# Reshaping a minibinder against a SET domain methyltransferase

The target, a SET domain-containing protein-lysine N-methyltransferase from Bacteroidota: MNTIATDRDFSLVKTSPVHGRGVFAKRTIPKGTRVFEYAGLRVSKTDLETDLTNGLTTMTFVMNLNKTTAIDGERGGNDARFINHSCNPNCEVLYFNETPYIYAMQEIQEGHELNFDYKLGFDSETILSIDQKKEWFPCNCGSENCRGTLVSN

The starting minibinder, 90 residues long: MTARERVKQYLDLIGESGDPRAERLRLQFEAYMFPEETFGNPISSRQLAGMMAKTIAALQSDASLSPEGRAALDELEAIVSKIRERMRRQ

This is the structural model for those sequences.
Amino acid sequence: MNTIATDRDFSLVKTSPVHGRGVFAKRTIPKGTRVFEYAGLRVSKTDLETDLTNGLTTMTFVMNLNKTTAIDGERGGNDARFINHSCNPNCEVLYFNETPYIYAMQEIQEGHELNFDYKLGFDSETILSIDQKKEWFPCNCGSENCRGTLVSN
Amino acid sequence: MTARERVKQYLDLIGESGDPRAERLRLQFEAYMFPEETFGNPISSRQLAGMMAKTIAALQSDASLSPEGRAALDELEAIVSKIRERMRRQ
């Protein structure tokens, strides 16, 4: 059998030392495995703001799709929403036909937490110094080469 | 007036103080609430809500704000608090 498997075959959710809950490998995951689709309600970014105001979402699990739309993983989502950030990740997000998938970038040993780089960025004229990025958006992912901030280079 | 417009008005009122933490709070709100103005995968997270709450608390403790700026900060605090209360159930 090829490495095609459901997300339930590879992972489980439990408390993370990094933040809140996390996704952990329950058996070794080979490099290149598609572990998840990032599932959830496809919604316009305008509607998402309205939904936040109306209490229909907290916007804690929002994956970008394009300039005008996103996926709200809080509504109809899967365990991909619990994957935490790392500055030195073992997973990456790849888009096919505007669908985000989580792939293993390396072999992931049983018991290890899955993570990807959130790559926070701003489409603005504001330029942050390295010290401002670390102070305003600190990262505590714990990886050896942590950049100290959630903000992408 | 939309929620976006209200929040931006509140941030502008706080920013009239000149306190550099006002710009910090603006960018934290942009990262959390205004997905057209940021990018990333994901574009919002539970950590950002905590960062906003911490910045708001710091401004509440010692910023020199006008009465209008103080009221705006209280409104932003209420918004973030409601969001964080709901996060508790996730």

The site has two flanks. On one, binder helices 2 and 3 cover a hydrophobic patch around target F122, W136 and F137. On the other, helices 1 and 4 meet the target's more polar stretch from E49 to T60. A long binder loop runs along target Y118 to F122, pairing backbone with backbone.

All structures and outcomes here are computed, with no measured affinities behind them. Each round modifies the baseline, meaning the best design so far.

## Round 1

The replacements are F to V at position 39 and P to Q at position 42. Computed binding goes up, and both enter the baseline.

At the start of helix 3, Q42 keeps proline's packing and adds a hydrogen bond to target Y38. V39 gives up target F122, while the neighbouring loop backbone gains bonds to target N64. This polar anchoring plausibly explains the improvement.

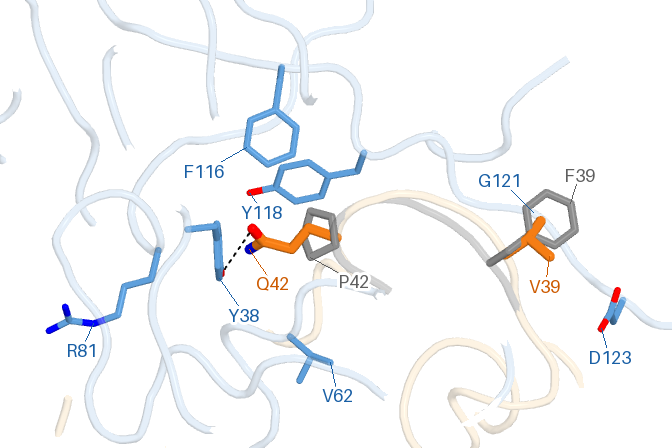
P to Q at 42 and F to V at 39 near target Y38, Y118 and G121, with old side chains gray, new ones orange and target residues blue. In every panel, a dashed line is a polar contact in that particular model; only those that persist from model to model count as bonds in the text.

## Round 2

This round tries M to Q at position 33, Q to E at 42, S to M at 44 and M to A at 87. It scores far below the baseline and is dropped.

E42 loses the bond to target Y38, Q33 only grazes target L52, and the loop's backbone bonds to target G121 and N64 disappear. New packing by binder M44 apparently cannot compensate.

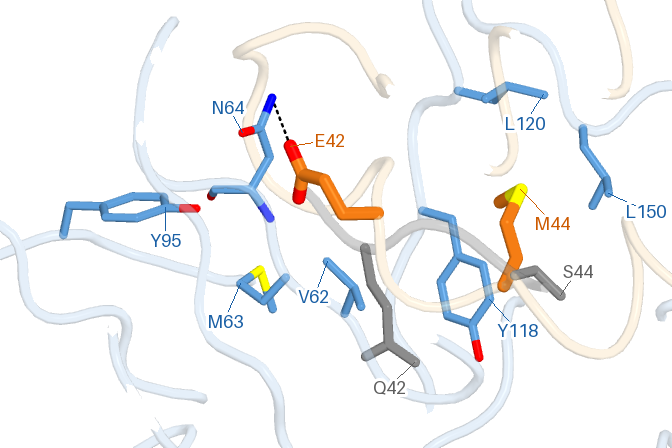
Q to E at 42 and S to M at 44, near target M63, Y118 and L120.

## Round 3

With R to L at position 4, Q to N at 47 and I to N at 83, the design ranks lower, so the baseline stands.

On helix 1, leucine still touches target E49 but cannot form a salt bridge. N47 falls short of packing against target H19, and polar N83 withdraws from target L52, probably a poor partner for an amide.

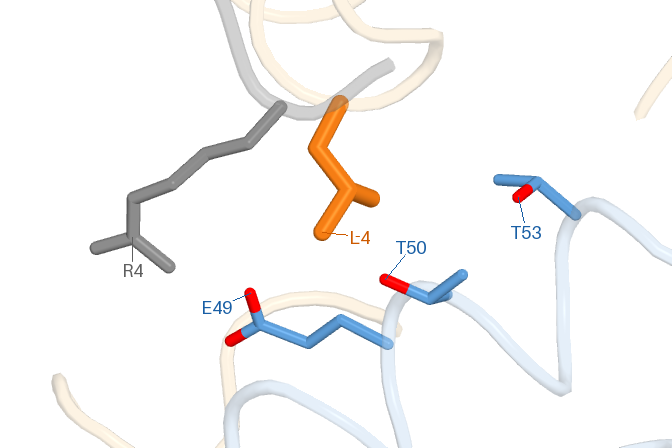
R to L at 4, beside target E49, T50 and T53.

## Round 4

Next come A to G at position 3, Y to N at 32, R to N at 46 and Q to N at 47. Computed binding goes down sharply, and none is kept.

On helix 2, N32 lacks tyrosine's reach to the target T58 backbone, and binder Q42 loses its bond to target Y38. Such losses seem to outweigh N47's new hydrogen bonds to target H19.

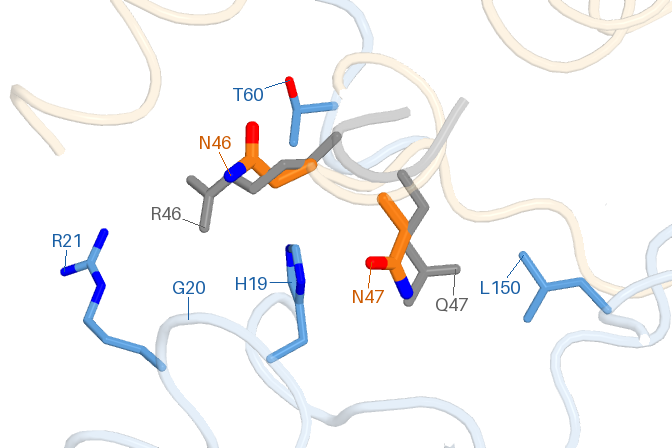
R to N at 46 and Q to N at 47, near target H19, T60 and L150.

## Round 5

Combining R to K at position 4, E to Q at 23, L to K at 48 and Q to L at 90 is expected to reduce affinity. The baseline stays.

Binder K4 and Q23 preserve their contacts. K48 leaves target F137 for L120, bringing a charge to a hydrophobic surface, a likely cost. The terminal L90 trades hydrogen bonds to target T58 and E74 for packing.

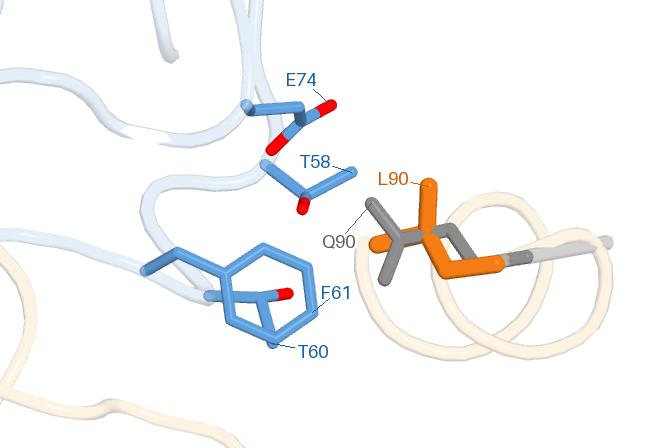
Q to L at 90, among target T58, T60 and E74.

## Round 6

Here the replacements are L to A at position 27, M to L at 87 and Q to L at 90. The design ranks higher and becomes the baseline.

Binder L27 spans much of the hydrophobic patch, whereas alanine touches only target W136. The binder shifts, bringing its A3 against target E49 and T50, so removing bulk may allow a better seating. Both new leucines rest on target T58. L90 also appears in round 5, a reminder that a group's result is no verdict on each member.

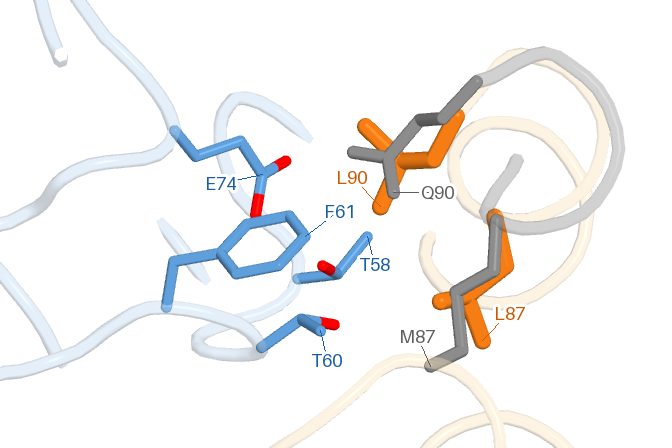
Q to L at 90 and M to L at 87, near target T58 and E74.

## Round 7

V to M at position 7, A to I at 27, N to D at 41 and I to F at 43 together rank far lower and are discarded.

I27 and F43 keep their target partners, and M7 gains target T53. Elsewhere, the loop loses packing on target M59 and L120. Added bulk may disturb the fit, but the contacts hardly explain so large a drop.

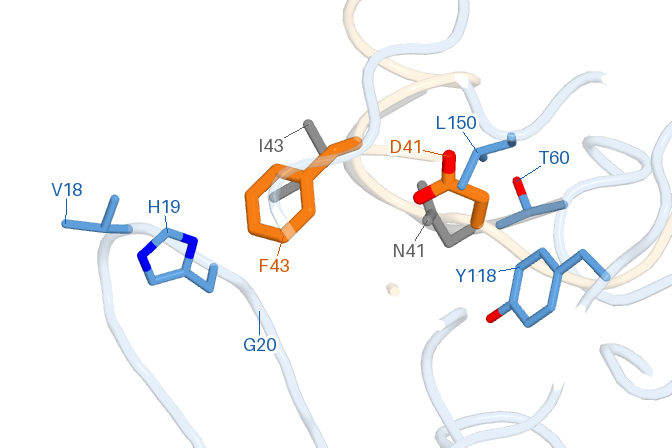
N to D at 41 and I to F at 43, near target H19, T60 and Y118.

## Round 8

The round introduces F to K at position 34, I to V at 43 and R to Q at 86. Computed binding goes down, leaving the baseline in place.

On helix 4, R86 lies along target L56 to T58 and forms a salt bridge with target E74, which neutral glutamine cannot do. K34 and V43 also lose packing on target E49 and H19, respectively.

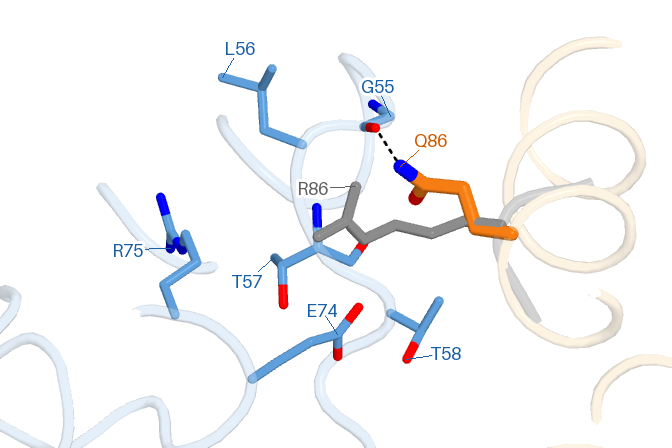
R to Q at 86, beside target G55, T58 and E74.

## Round 9

Pairing M to I at position 33 with M to L at 51 scores below the baseline, and neither is retained.

I33 holds target L52 but loses E49, while L51 moves from target E135 and W136 to F137 and P138. The binder shifts and reverses several contact changes from round 6, perhaps undoing a favorable seating.

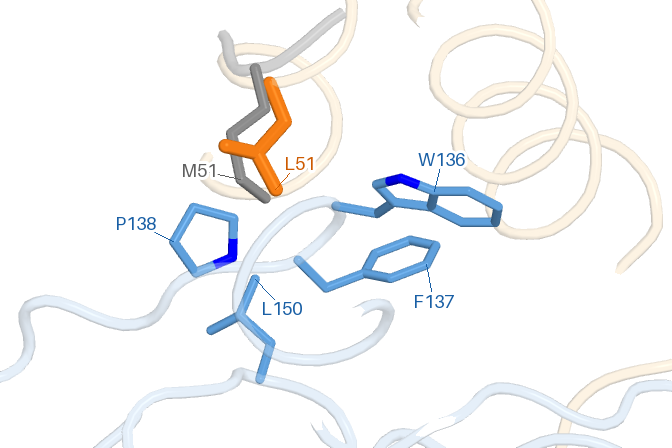
M to L at 51 near target W136, F137 and P138, with the old binder laid onto the new pose.

## Round 10

The replacements are E to Y at position 30, E to N at 37, G to I at 40 and Q to R at 47. They are expected to enhance affinity, and all are carried forward.

Y30 adds packing on target E125. I40 keeps glycine's backbone bond to target T60 while reaching target L120 and F137, and R47 lies against target W136 and P138. N37 loses a backbone bond to target G121, but extra packing and less negative charge near an acidic target loop may outweigh that.

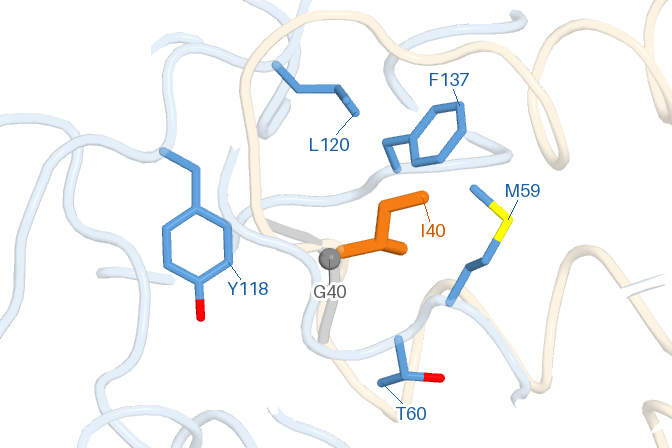
G to I at 40, among target T60, L120 and F137.

## Round 11

With V to F at position 7 and R to F at 47, computed binding goes down steeply. The baseline holds.

F7 finds no more contact than valine does. F47 abandons target W136 and P138 for H19 and L150, the binder moves, and its K8 loses a salt bridge to target E125. Position 47 looks the likelier cause.

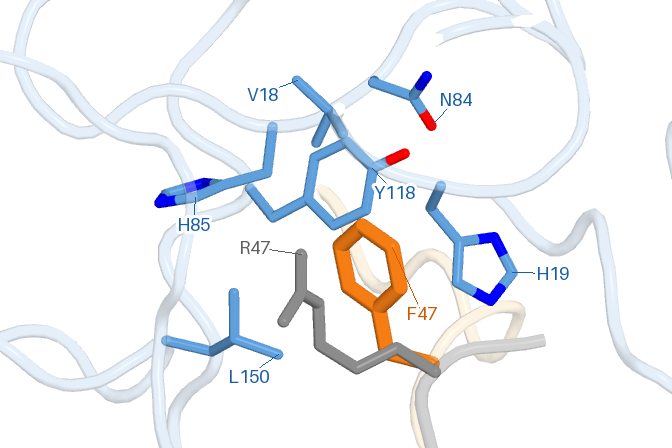
R to F at 47 near target H19 and L150, with the old binder superposed on the new pose.

## Round 12

I to A at position 40 and L to M at 90 leave the ranking about level, and the baseline is unchanged.

A40 loses isoleucine's packing and its backbone bond to target T60, while M90 adds contact with target T58. Either the effects offset each other or I40 matters less than its contacts suggest.

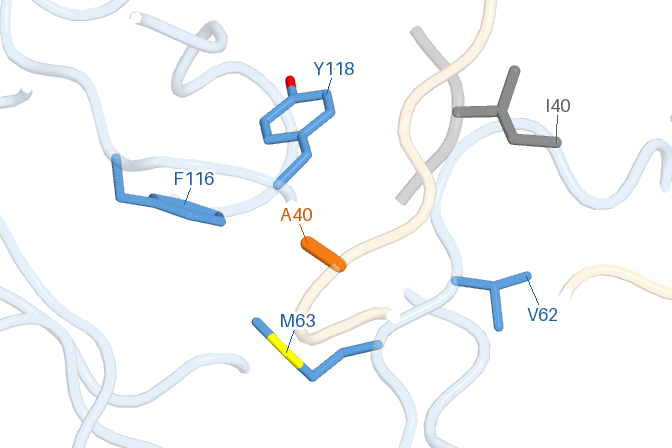
I to A at 40 near target V62 and Y118, with the old binder overlaid on the new pose.

## Round 13

This round makes R to G at position 4 and R to K at 86. Computed binding scarcely moves, and neither is adopted.

Salt bridges to target E49 and E74 both vanish, so neither appears essential. G4 bonds to target E49 through its backbone, and K86 preserves the packing along target L56 to T58. New loop bonds to target N64 may also compensate.

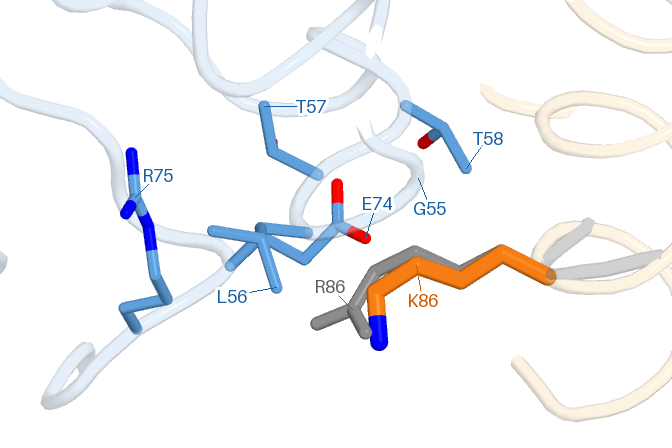
R to K at 86, beside target L56, T57, T58 and E74.

## Round 14

A design with P to S at position 35, E to I at 36, V to P at 39 and I to G at 43 scores about the same as the baseline, which stays.

I36 loses hydrogen bonds to target G121 and D123 but also removes a like charge near D123, possibly an even trade. S35 and P39 still pack against the target. G43 lets go of target H19, suggesting that contact is dispensable.

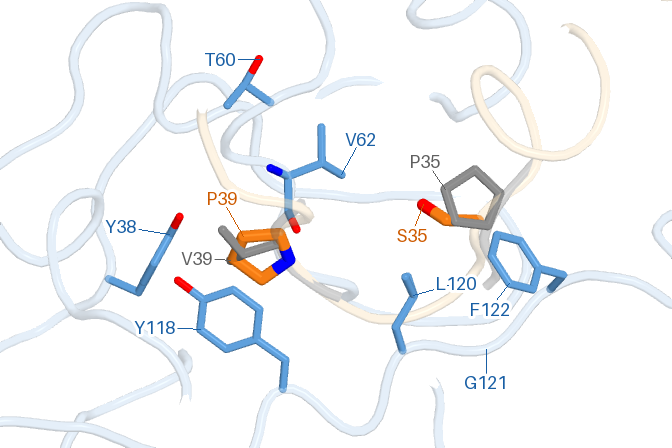
V to P at 39 and P to S at 35, near target Y38, Y118 and F122.

## Round 15

K to M at position 8, F to Y at 34, E to D at 36 and L to Q at 48 are together expected to reduce affinity, and are set aside.

M8 cannot pair with the charge of target E125, Y34 leaves target E49, and D36 loses its hydrogen bonds while remaining acidic. Q48 trades packing on target W136 for a bond to its backbone. Any of these could contribute.

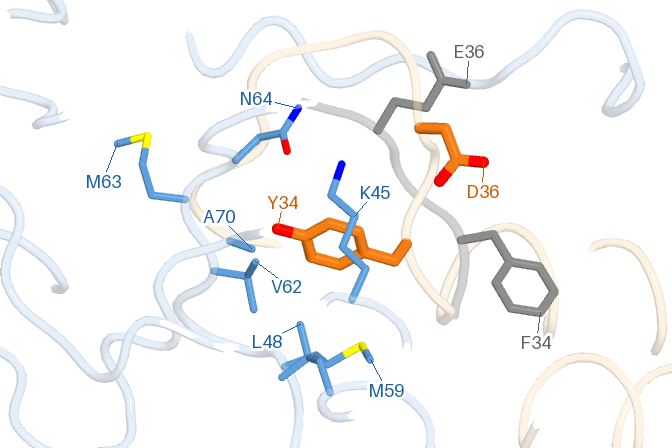
E to D at 36 and F to Y at 34, near target K45, M59 and N64.

## Round 16

The pair A to I at position 31 and M to I at 33 ranks lower and is not kept.

I31 touches the same hydrophobic target residues as alanine, gaining no partner for its bulk. I33 this time keeps target E49 but loses L52. As in round 9, branched isoleucine seems unable to span both the way flexible methionine does.

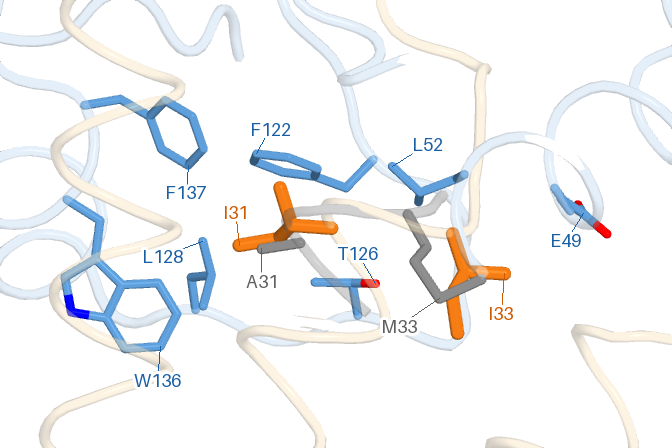
A to I at 31 and M to I at 33, near target E49, L52, F122 and W136.

## Round 17

The replacements are K to R at position 8, A to T at 27, I to T at 43 and R to A at 86. The result scores far below the baseline and is dropped.

R8 loses the salt bridge to target E125, and A86 retains only target T58. The binder shifts, pulling its Y30 off the target. T27 spreads over the hydrophobic patch and T43 bonds to target N84 and H85, but these gains apparently come with a poorer overall fit.

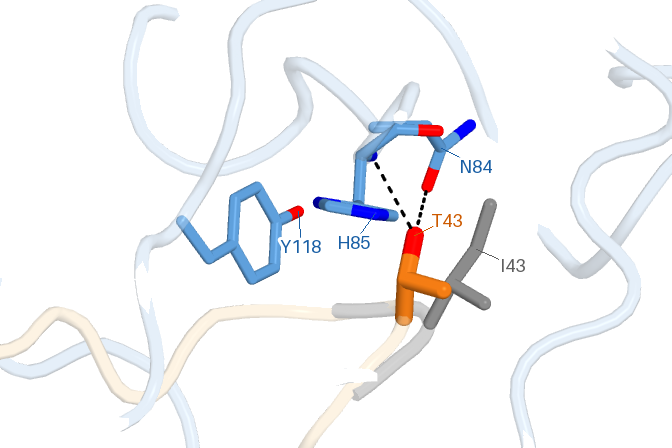
I to T at 43 near target N84, H85 and Y118, with the old binder laid onto the new pose.

## What the target wants

The best design combines rounds 1, 6 and 10: MTARERVKQYLDLIGESGDPRAERLRAQFYAYMFPENTVINQISSRRLAGMMAKTIAALQSDASLSPEGRAALDELEAIVSKIRERLRRL

It ranks far higher than the start, and its interface is predicted with confidence.

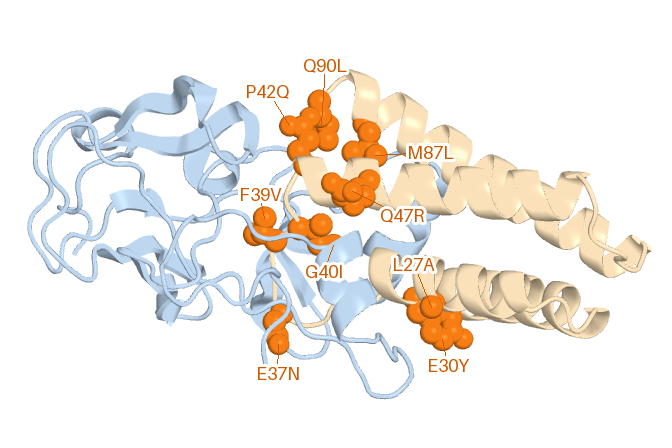
The final complex, with the target pale blue, the binder pale orange and side chains that differ from the start as orange spheres.

Because replacements always come in groups, preferences at single positions are inferences. Against the target's hydrophobic patch, the predictions favor small residues at binder positions 27 and 31, leucine at 48, and the long side chains of R47 and M51. At the patch's edge, binder Y30 and K8 suit target E125.

On the other flank, they favor flexible methionine at binder position 33, with Y32 and F34 beside it. Position 86 seems to need a long, positive side chain along target L56 to T58, with nonpolar residues at binder positions 87 and 90 nearby. The binder loop contributes backbone hydrogen bonds and tolerates several side-chain changes, while glutamine is the favored residue just beyond it at 42.

The predictions disfavor extra bulk at binder positions 27 and 31, branching at 33, polar groups at 48, phenylalanine or asparagine at 47, and shorter neutral residues at 86. They appear to reward keeping both flanks seated more than adding contacts at any one spot.